# Nanobody variants against a SprT-like domain-containing protein

The target was a SprT-like domain-containing protein from Burkholderiaceae. The binder, a nanobody, was modelled against a site formed by a strand and its neighbouring loops and helices.

Target sequence: MKYAPDILLRRRCDLGLCIDERDYLREMRRLKIKSPNAFVTAGKSATMHWFDHKRGGDDLAIVCIDMMRLRKCPGTAIAALLVHEAVHVFQSIRESMGEEHPSSEFEAYSIQRISQDLMFMYQQSMKKVKRRSS

Starting nanobody: QVQLVESGGALVQPGGSLRLSCAASGFTGRIVNTRWYRQAPGKEREWVAGINGDDGSTSYEDSVEGRFTISRDDARNTVYLQMNSLKPEDTAVYYCAADRQVSPSGIFFYWGQGTQVTVSS

Co-folded model of the target and the binder:
Amino acid sequence: MKYAPDILLRRRCDLGLCIDERDYLREMRRLKIKSPNAFVTAGKSATMHWFDHKRGGDDLAIVCIDMMRLRKCPGTAIAALLVHEAVHVFQSIRESMGEEHPSSEFEAYSIQRISQDLMFMYQQSMKKVKRRSS
Amino acid sequence: QVQLVESGGALVQPGGSLRLSCAASGFTGRIVNTRWYRQAPGKEREWVAGINGDDGSTSYEDSVEGRFTISRDDARNTVYLQMNSLKPEDTAVYYCAADRQVSPSGIFFYWGQGTQVTVSS
Repeated sequence: MKYAPDILLRRRCDLGLCIDERDYLREMRRLKIKSPNAFVTAGKSATMHWFDHKRGGDDLAIVCIDMMRLRKCPGTAIAALLVHEAVHVFQSIRESMGEEHPSSEFEAYSIQRISQDLMFMYQQSMKKVKRRSS
Repeated sequence: QVQLVESGGALVQPGGSLRLSCAASGFTGRIVNTRWYRQAPGKEREWVAGINGDDGSTSYEDSVEGRFTISRDDARNTVYLQMNSLKPEDTAVYYCAADRQVSPSGIFFYWGQGTQVTVSS
């Protein structure tokens, strides 16, 4: 069994999804980041935040989603947005590793895996939101 | 390769002054917010000062307010920390940290390498 693609991604970045600005701000306090950047950049539906971890831990990527902008979007549009953010996460991982050009299959499967993780976390987050509002 | 490089750390006597610089190199995009932190031996890293990249507003930790001034030179992509009336308790490694907007929806938070400031007689 070969672990190189998954091992590299796991060793370079922890991945999180955040749909609630209060949770994002709580995480910024936990990371001791004062005056953090906006949850989502003005005029955008999502922002990928990358946090460099100087002390030998894994870097952190947090994808933030503006649910107010997405409240009337079909599930296919939301899925497409998550794939878009997955590409940004992969590009950031590649840059952090200094990779010139990974193989086409390594790139494709990496983006597929990141997309799956974001979609799973999105589904779990939406289950919590539905419980709160019902 | 993007990095933040602090400079200007030195040994200085109590009551002295020092100016730290934080320069971004190897980057594309705009630096938005910049912050200074410090870490004394055996302590956790603590926030010292910050400057908002949008409106230029500044903020300071209580123990340095009135003594330290954060400022920005957009032309040089550099942030400064002017430290006056230095005390032995200001001894620490000083780190800058900054947000870089790399795309309309991508924001990277970076730490610098740190620069040593020592205040002793």

All structures and binding effects described here were computed, and none was measured. Numbering runs sequentially along each chain rather than following an antibody scheme.

In the starting model, the binder's CDR3 paired backbone to backbone with the target between Met48 and Asp52, while CDR1 and the framework met the target loop around Lys34. Each candidate was made from the best design so far, called the template, and compared with it.

## 1. Arg35Asn

Arg35Asn, in CDR1, scored far below the template. The arginine had hydrogen-bonded to the backbone of target Lys34 and Ser35 and rested against Lys34. The candidate could not be placed reliably on the target. Asparagine can also donate hydrogen bonds, but was probably too short to reach this loop.

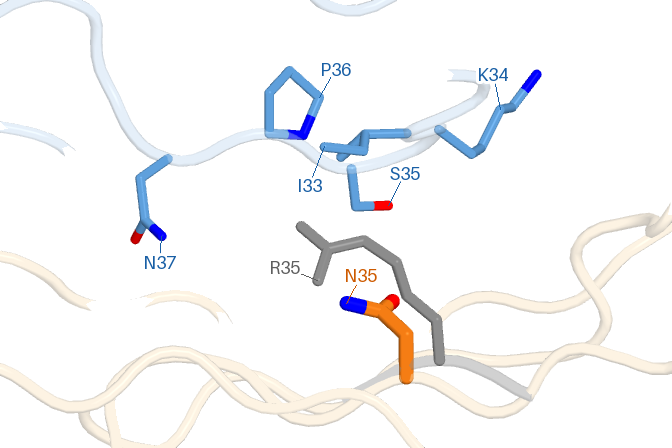
Arg35Asn beside target Lys34 and Ser35, with the old side chain gray, the new one orange and target residues blue. Throughout, dashed lines are the polar contacts of just the one model drawn; a bond that most other predictions lack is treated as absent in the text.

## 2. Arg35Lys

The conservative edit Arg35Lys was computed to be strongly unfavorable, and left the binding mode uncertain. Lysine kept the positive charge and much of the length, so charge alone seemed insufficient. The target backbone may have needed the spread of donors on arginine's flat guanidinium group.

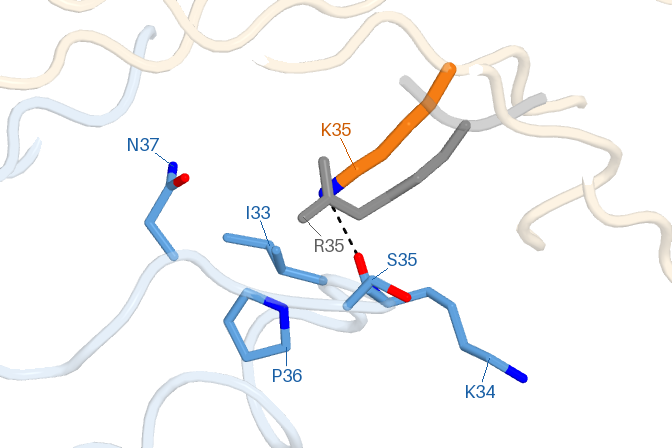
Arg35Lys with target residues Ile33 to Asn37.

## 3. Asp99Gln

With Asp99Gln in CDR3, the candidate scored far below the template. Asp99 had sat against target Asn37 and hydrogen-bonded to it. No dependable complex emerged with glutamine, which removed the charge and plausibly carried the polar group past its partner.

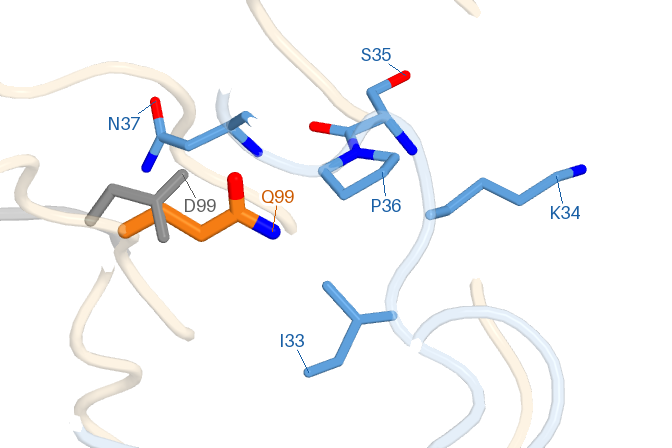
Asp99Gln laid onto the template's pose, near target Ile33 to Asn37.

## 4. Asp99Ser

Asp99Ser scored below the template. Its placement was too uncertain to show whether the hydrogen bond to target Asn37 survived. A small hydroxyl may have been easier to accommodate than glutamine, while still lacking the reach and accepting strength of the carboxylate.

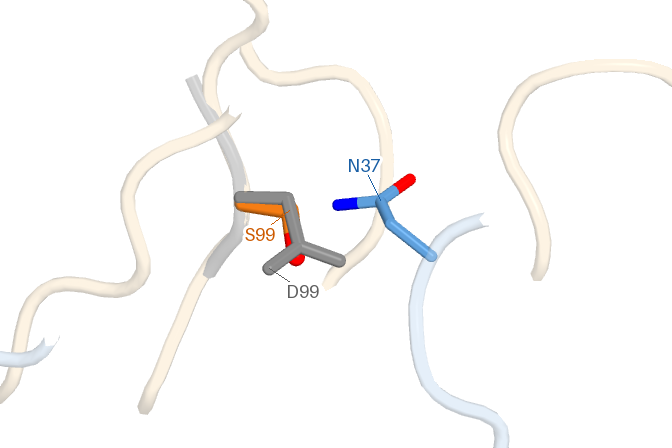
Asp99Ser overlaid on the template's pose, beside target Asn37.

## 5. Arg35Trp

Back in CDR1, Arg35Trp was computed to be highly unfavorable, with no trustworthy binding geometry. Tryptophan offered surface for packing against target Lys34, but its rigid ring was unlikely to reproduce arginine's hydrogen bonds to the loop backbone.

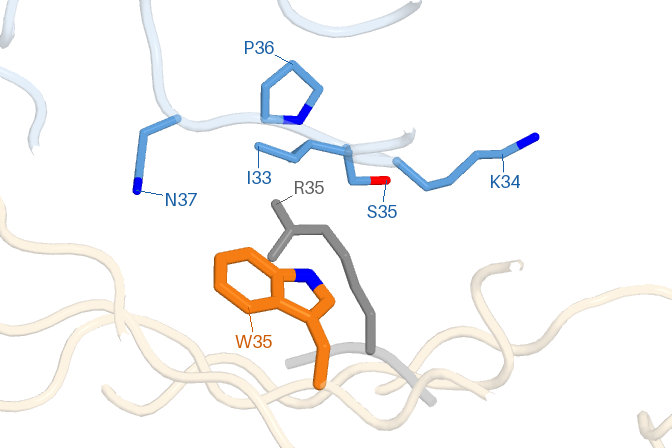
Arg35Trp next to the target loop containing Lys34 and Ser35.

## 6. Phe108Thr

The CDR3 edit Phe108Thr was computed to be unfavorable. The phenylalanine had lain against target Met48, Trp50 and Ser92, bridging strand and helix, and the new contacts could not be assigned with confidence. Threonine generally suits an extended backbone, but was probably too small to span this surface.

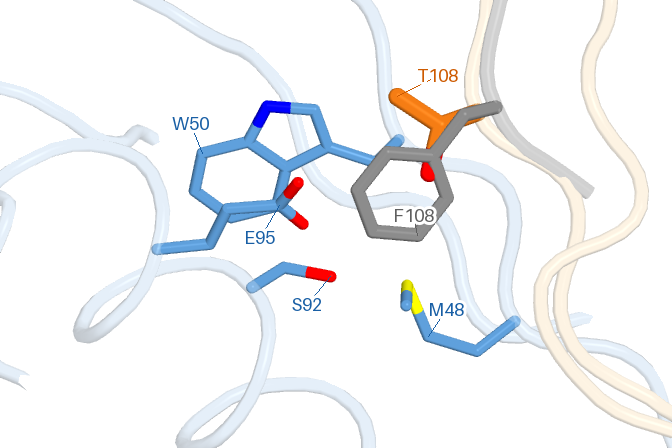
Phe108Thr among target Met48, Trp50, Ser92 and Glu95.

## 7. Phe109Leu

One position along, Phe109Leu scored far below the template. The ring had packed against target Ile33 and Phe51, while its backbone paired with target Trp50 and Asp52. The leucine candidate found no convincing position, suggesting that hydrophobicity was not enough without the ring's size and flat shape.

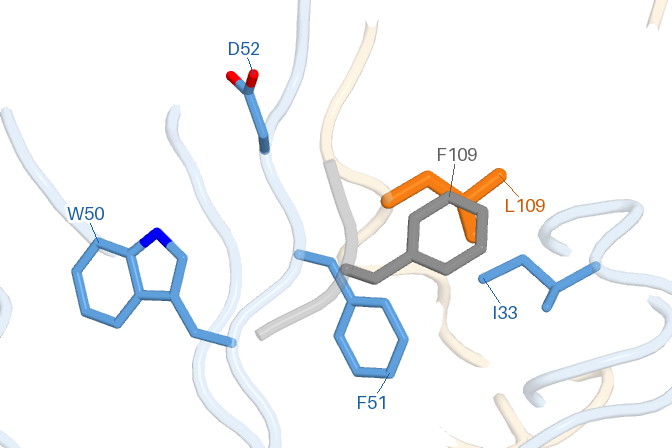
Phe109Leu superposed on the template's pose, with target Ile33, Trp50, Phe51 and Asp52.

## 8. Arg35Asp

Reversing a charge with Arg35Asp was computed to be strongly unfavorable. The complex was poorly defined. Aspartate is short and cannot normally donate side-chain hydrogen bonds, so it presumably had little to offer the backbone carbonyls around target Lys34 and Ser35.

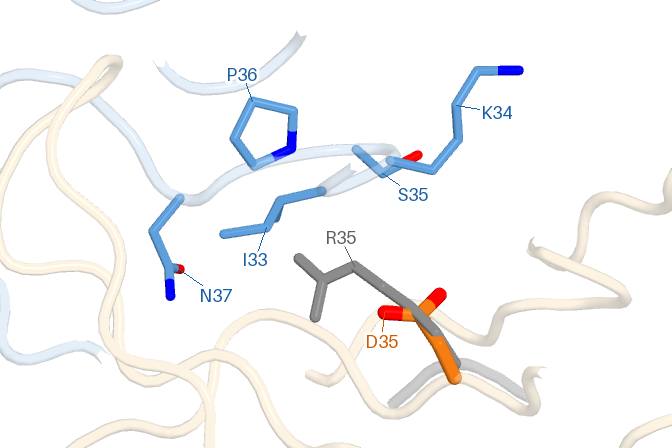
Arg35Asp laid onto the template's pose, by target Lys34 and Ser35.

## 9. Asp99Phe

The Asp99Phe candidate scored far below the template, and its orientation on the target was unreliable. A phenyl ring could not replace the hydrogen bond to target Asn37 and may have crowded the loop. Both larger replacements had fared worse than serine, consistent with limited room.

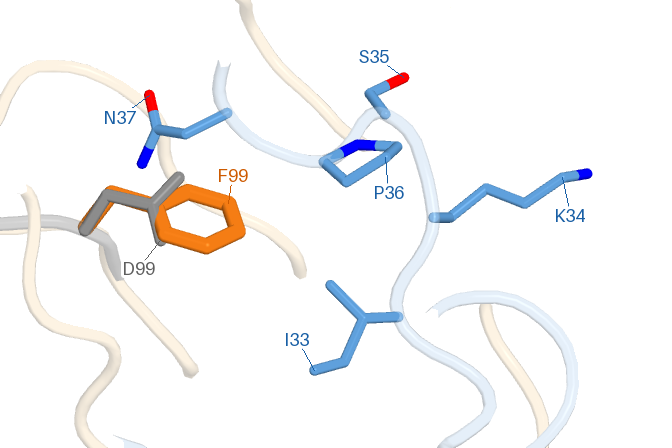
Asp99Phe overlaid on the template's pose, alongside target Ile33 to Asn37.

## 10. Arg35Gly

Arg35Gly was computed to be highly unfavorable. No side chain remained to reach target Lys34 and Ser35, and no firm placement resulted. With small, polar, aromatic and charged replacements all faring badly, the loop appeared to select arginine's particular geometry.

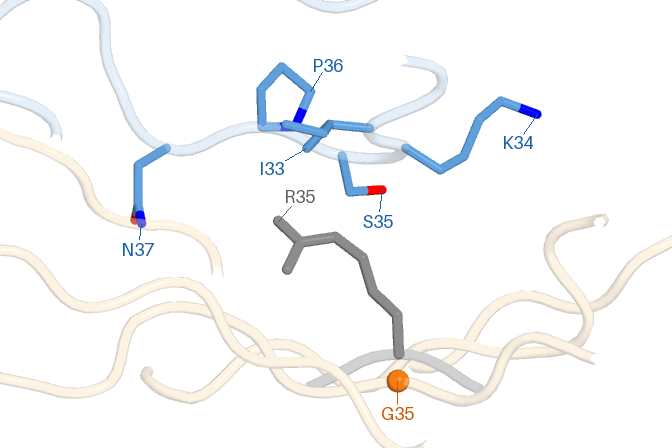
Arg35Gly superposed on the template's pose, near target Lys34 and Ser35.

## 11. Ile107His

In CDR3, Ile107His scored far below the template. The isoleucine had nestled against target Asn37 and Thr47, with its backbone hydrogen-bonded to target Met48 and Trp50. The new interface was uncertain, but a flat polar ring may have fitted this space poorly and disturbed the strand pairing.

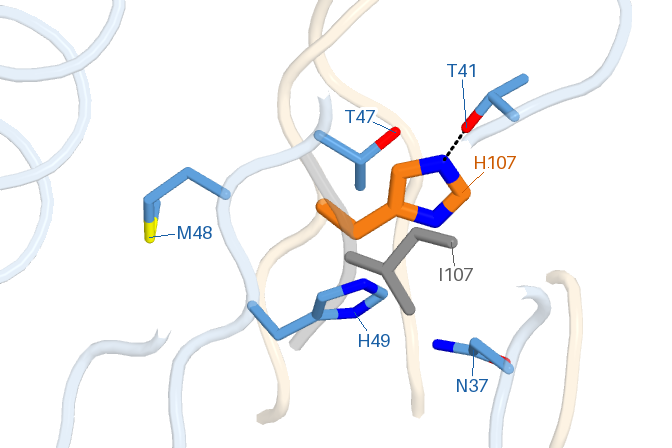
Ile107His with target Asn37, Thr41, Thr47, Met48 and His49.

## 12. Ser103Thr

Ser103Thr, also in CDR3, was computed to be strongly unfavorable. Serine had only grazed target His88, and the candidate gave no reliable complex, so the contacts did not explain the result. The added branch might have altered the loop's conformation.

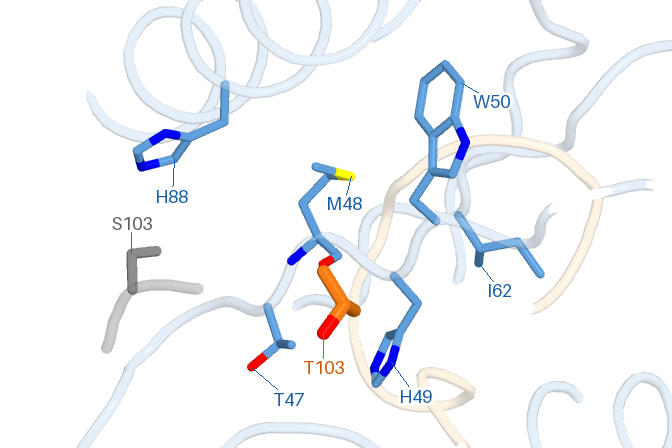
Ser103Thr laid onto the template's pose, with target Thr47 to Trp50, Ile62 and His88.

## 13. Gln101Asn

After Gln101Asn shortened another CDR3 side chain, the candidate scored far below the template. Glutamine had made only marginal contact with target Thr41, and the edited nanobody could not be positioned with confidence. That contact hardly accounted for so large a loss.

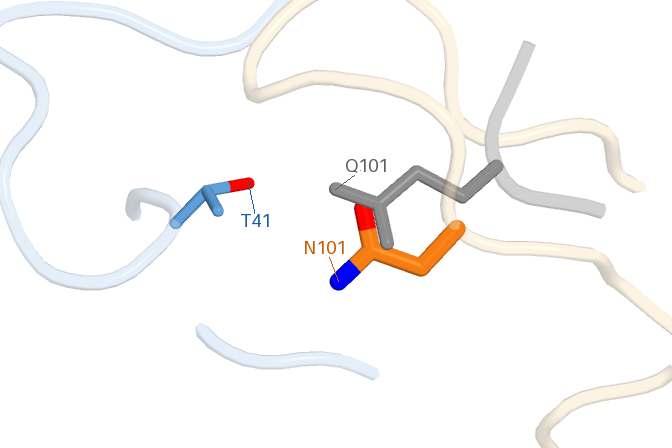
Gln101Asn overlaid on the template's pose, near target Thr41.

## 14. Ile107Val

Ile107Val was computed to be unfavorable, and its binding mode stayed unresolved. Valine kept the branching and hydrophobicity, perhaps why it cost less than histidine. Being a carbon smaller, it probably filled the space by target Asn37 and Thr47 less completely. The starting nanobody remained the template.

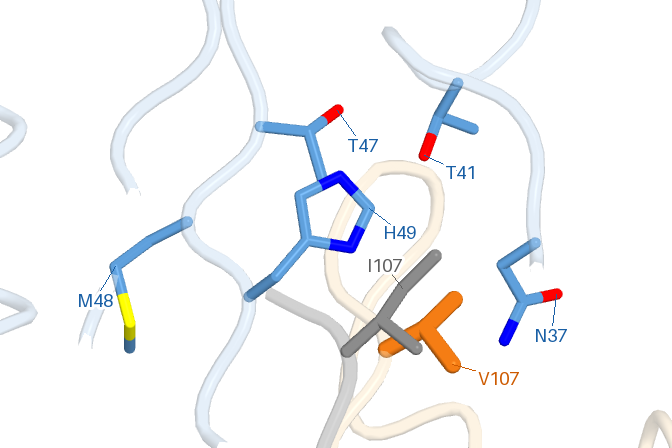
Ile107Val superposed on the template's pose, beside target Asn37 and Thr47.

## 15. Gly106Asp

Gly106Asp, in CDR3, scored above the template. Glycine had merely brushed target Met48, whereas aspartate lay against target His88 and hydrogen-bonded to it. A carboxylate is a good partner for an imidazole NH, and this gain apparently outweighed its closeness to the negative charge of target Glu85. This candidate became the template.

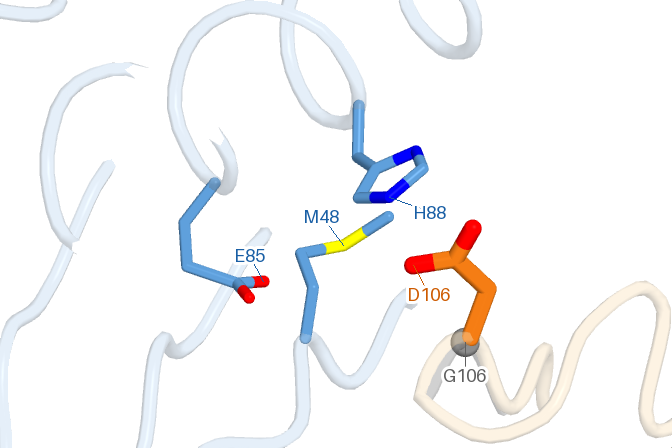
Gly106Asp with target Met48, Glu85 and His88.

## 16. Val32Leu

Added to the Asp106 template, Val32Leu in CDR1 was computed to be highly unfavorable. Valine had no persistent contact with the target, and the candidate's placement was doubtful, so the interface offered no explanation. Leucine may have upset packing within the nanobody. Val32 was kept.

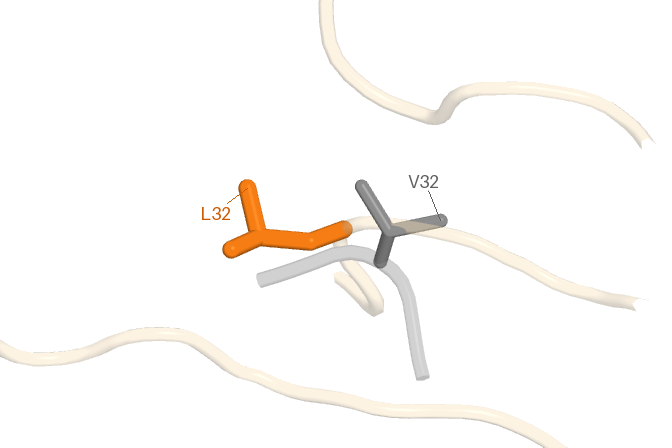
Val32Leu, with no target residue close enough to be drawn.

## 17. Phe108Arg

With Phe108Arg, the candidate scored far above the template. Arginine gave up the ring's contact with target Met48 but still lay along Trp50 and Ser92, adding a hydrogen bond to Ser92 and a salt bridge to target Glu95. Its long side chain probably preserved packing that threonine could not, while delivering a charge to the helix.

Elsewhere, binder Val2 came to rest against target Glu95, and binder Tyr110 hydrogen-bonded to the same glutamate. The close approach of binder Asp106 to target Glu85 also disappeared, so the benefit may have extended beyond the edited residue. Phe108Arg joined Gly106Asp in the template.

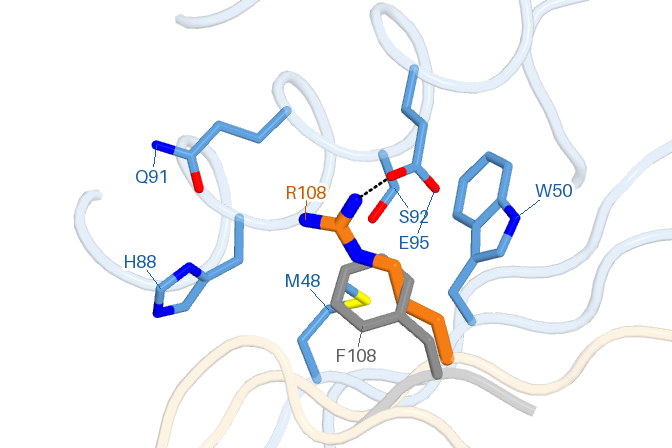
Phe108Arg among target Met48, Trp50, Ser92 and Glu95.

## 18. Arg108Pro

Arg108Pro scored far below the new template and yielded no credible complex. Proline could not supply arginine's polar contacts with target Ser92 and Glu95. Its constrained backbone may also have distorted the strand pairing made by binder Ile107 and Phe109 on either side. Arg108 was retained.

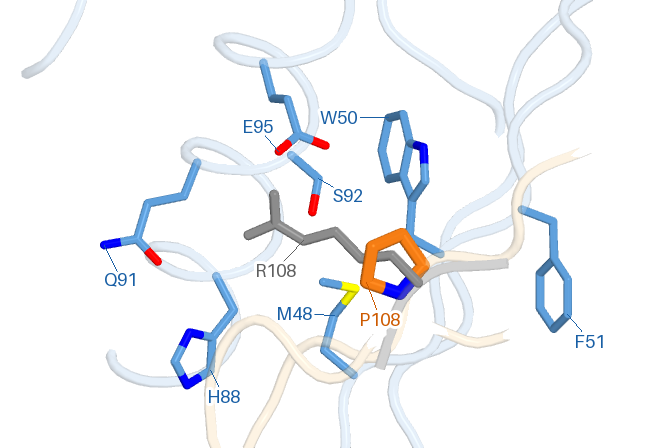
Arg108Pro laid onto the template's pose, near target Trp50, Ser92 and Glu95.

## The resulting design

The best design carried Gly106Asp/Phe108Arg and scored far above the starting nanobody.

Final sequence: QVQLVESGGALVQPGGSLRLSCAASGFTGRIVNTRWYRQAPGKEREWVAGINGDDGSTSYEDSVEGRFTISRDDARNTVYLQMNSLKPEDTAVYYCAADRQVSPSDIRFYWGQGTQVTVSS

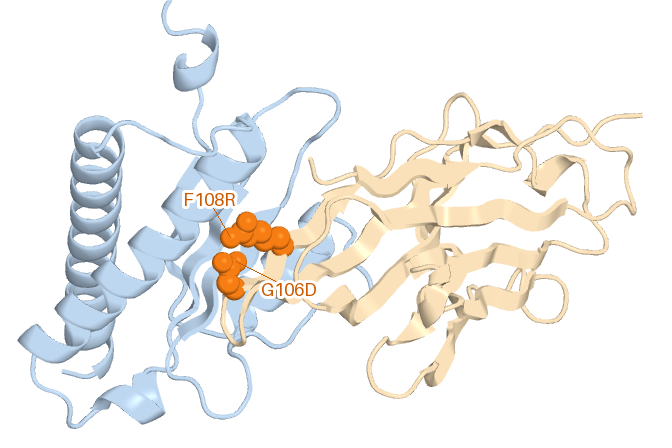
The whole final complex, with the target pale blue, the binder pale orange and the side chains changed by Gly106Asp/Phe108Arg as orange spheres.

## What this target wants from a binder

The predictions favored a CDR3 running along the target strand, with the backbones of binder Ser105, Ile107 and Phe109 bonded to target Met48, Trp50 and Asp52. On that scaffold they preferred isoleucine at 107 against target Asn37 and Thr47, and an aromatic ring at 109 against target Ile33 and Phe51.

Toward the helix, they favored polar partners: aspartate at 106 for target His88, and arginine at 108 to cross target Trp50 and reach Ser92 and Glu95. In the final model that glutamate also engaged binder Val2, Arg100 and Tyr110.

At the target loop, the preferred residues were arginine at 35 for the Lys34 and Ser35 backbone, and a compact aspartate at 99 for Asn37. Binder framework residues Tyr37, Glu44 and Trp47 also held this loop, although they were never varied.

The predictions argued against replacing binder Arg35 even with lysine, enlarging Asp99, trimming the side chains at 107 to 109, or putting proline in the paired segment. They also favored leaving binder Val32, Gln101 and Ser103 alone, since conservative edits there were costly despite little or no contact with the target.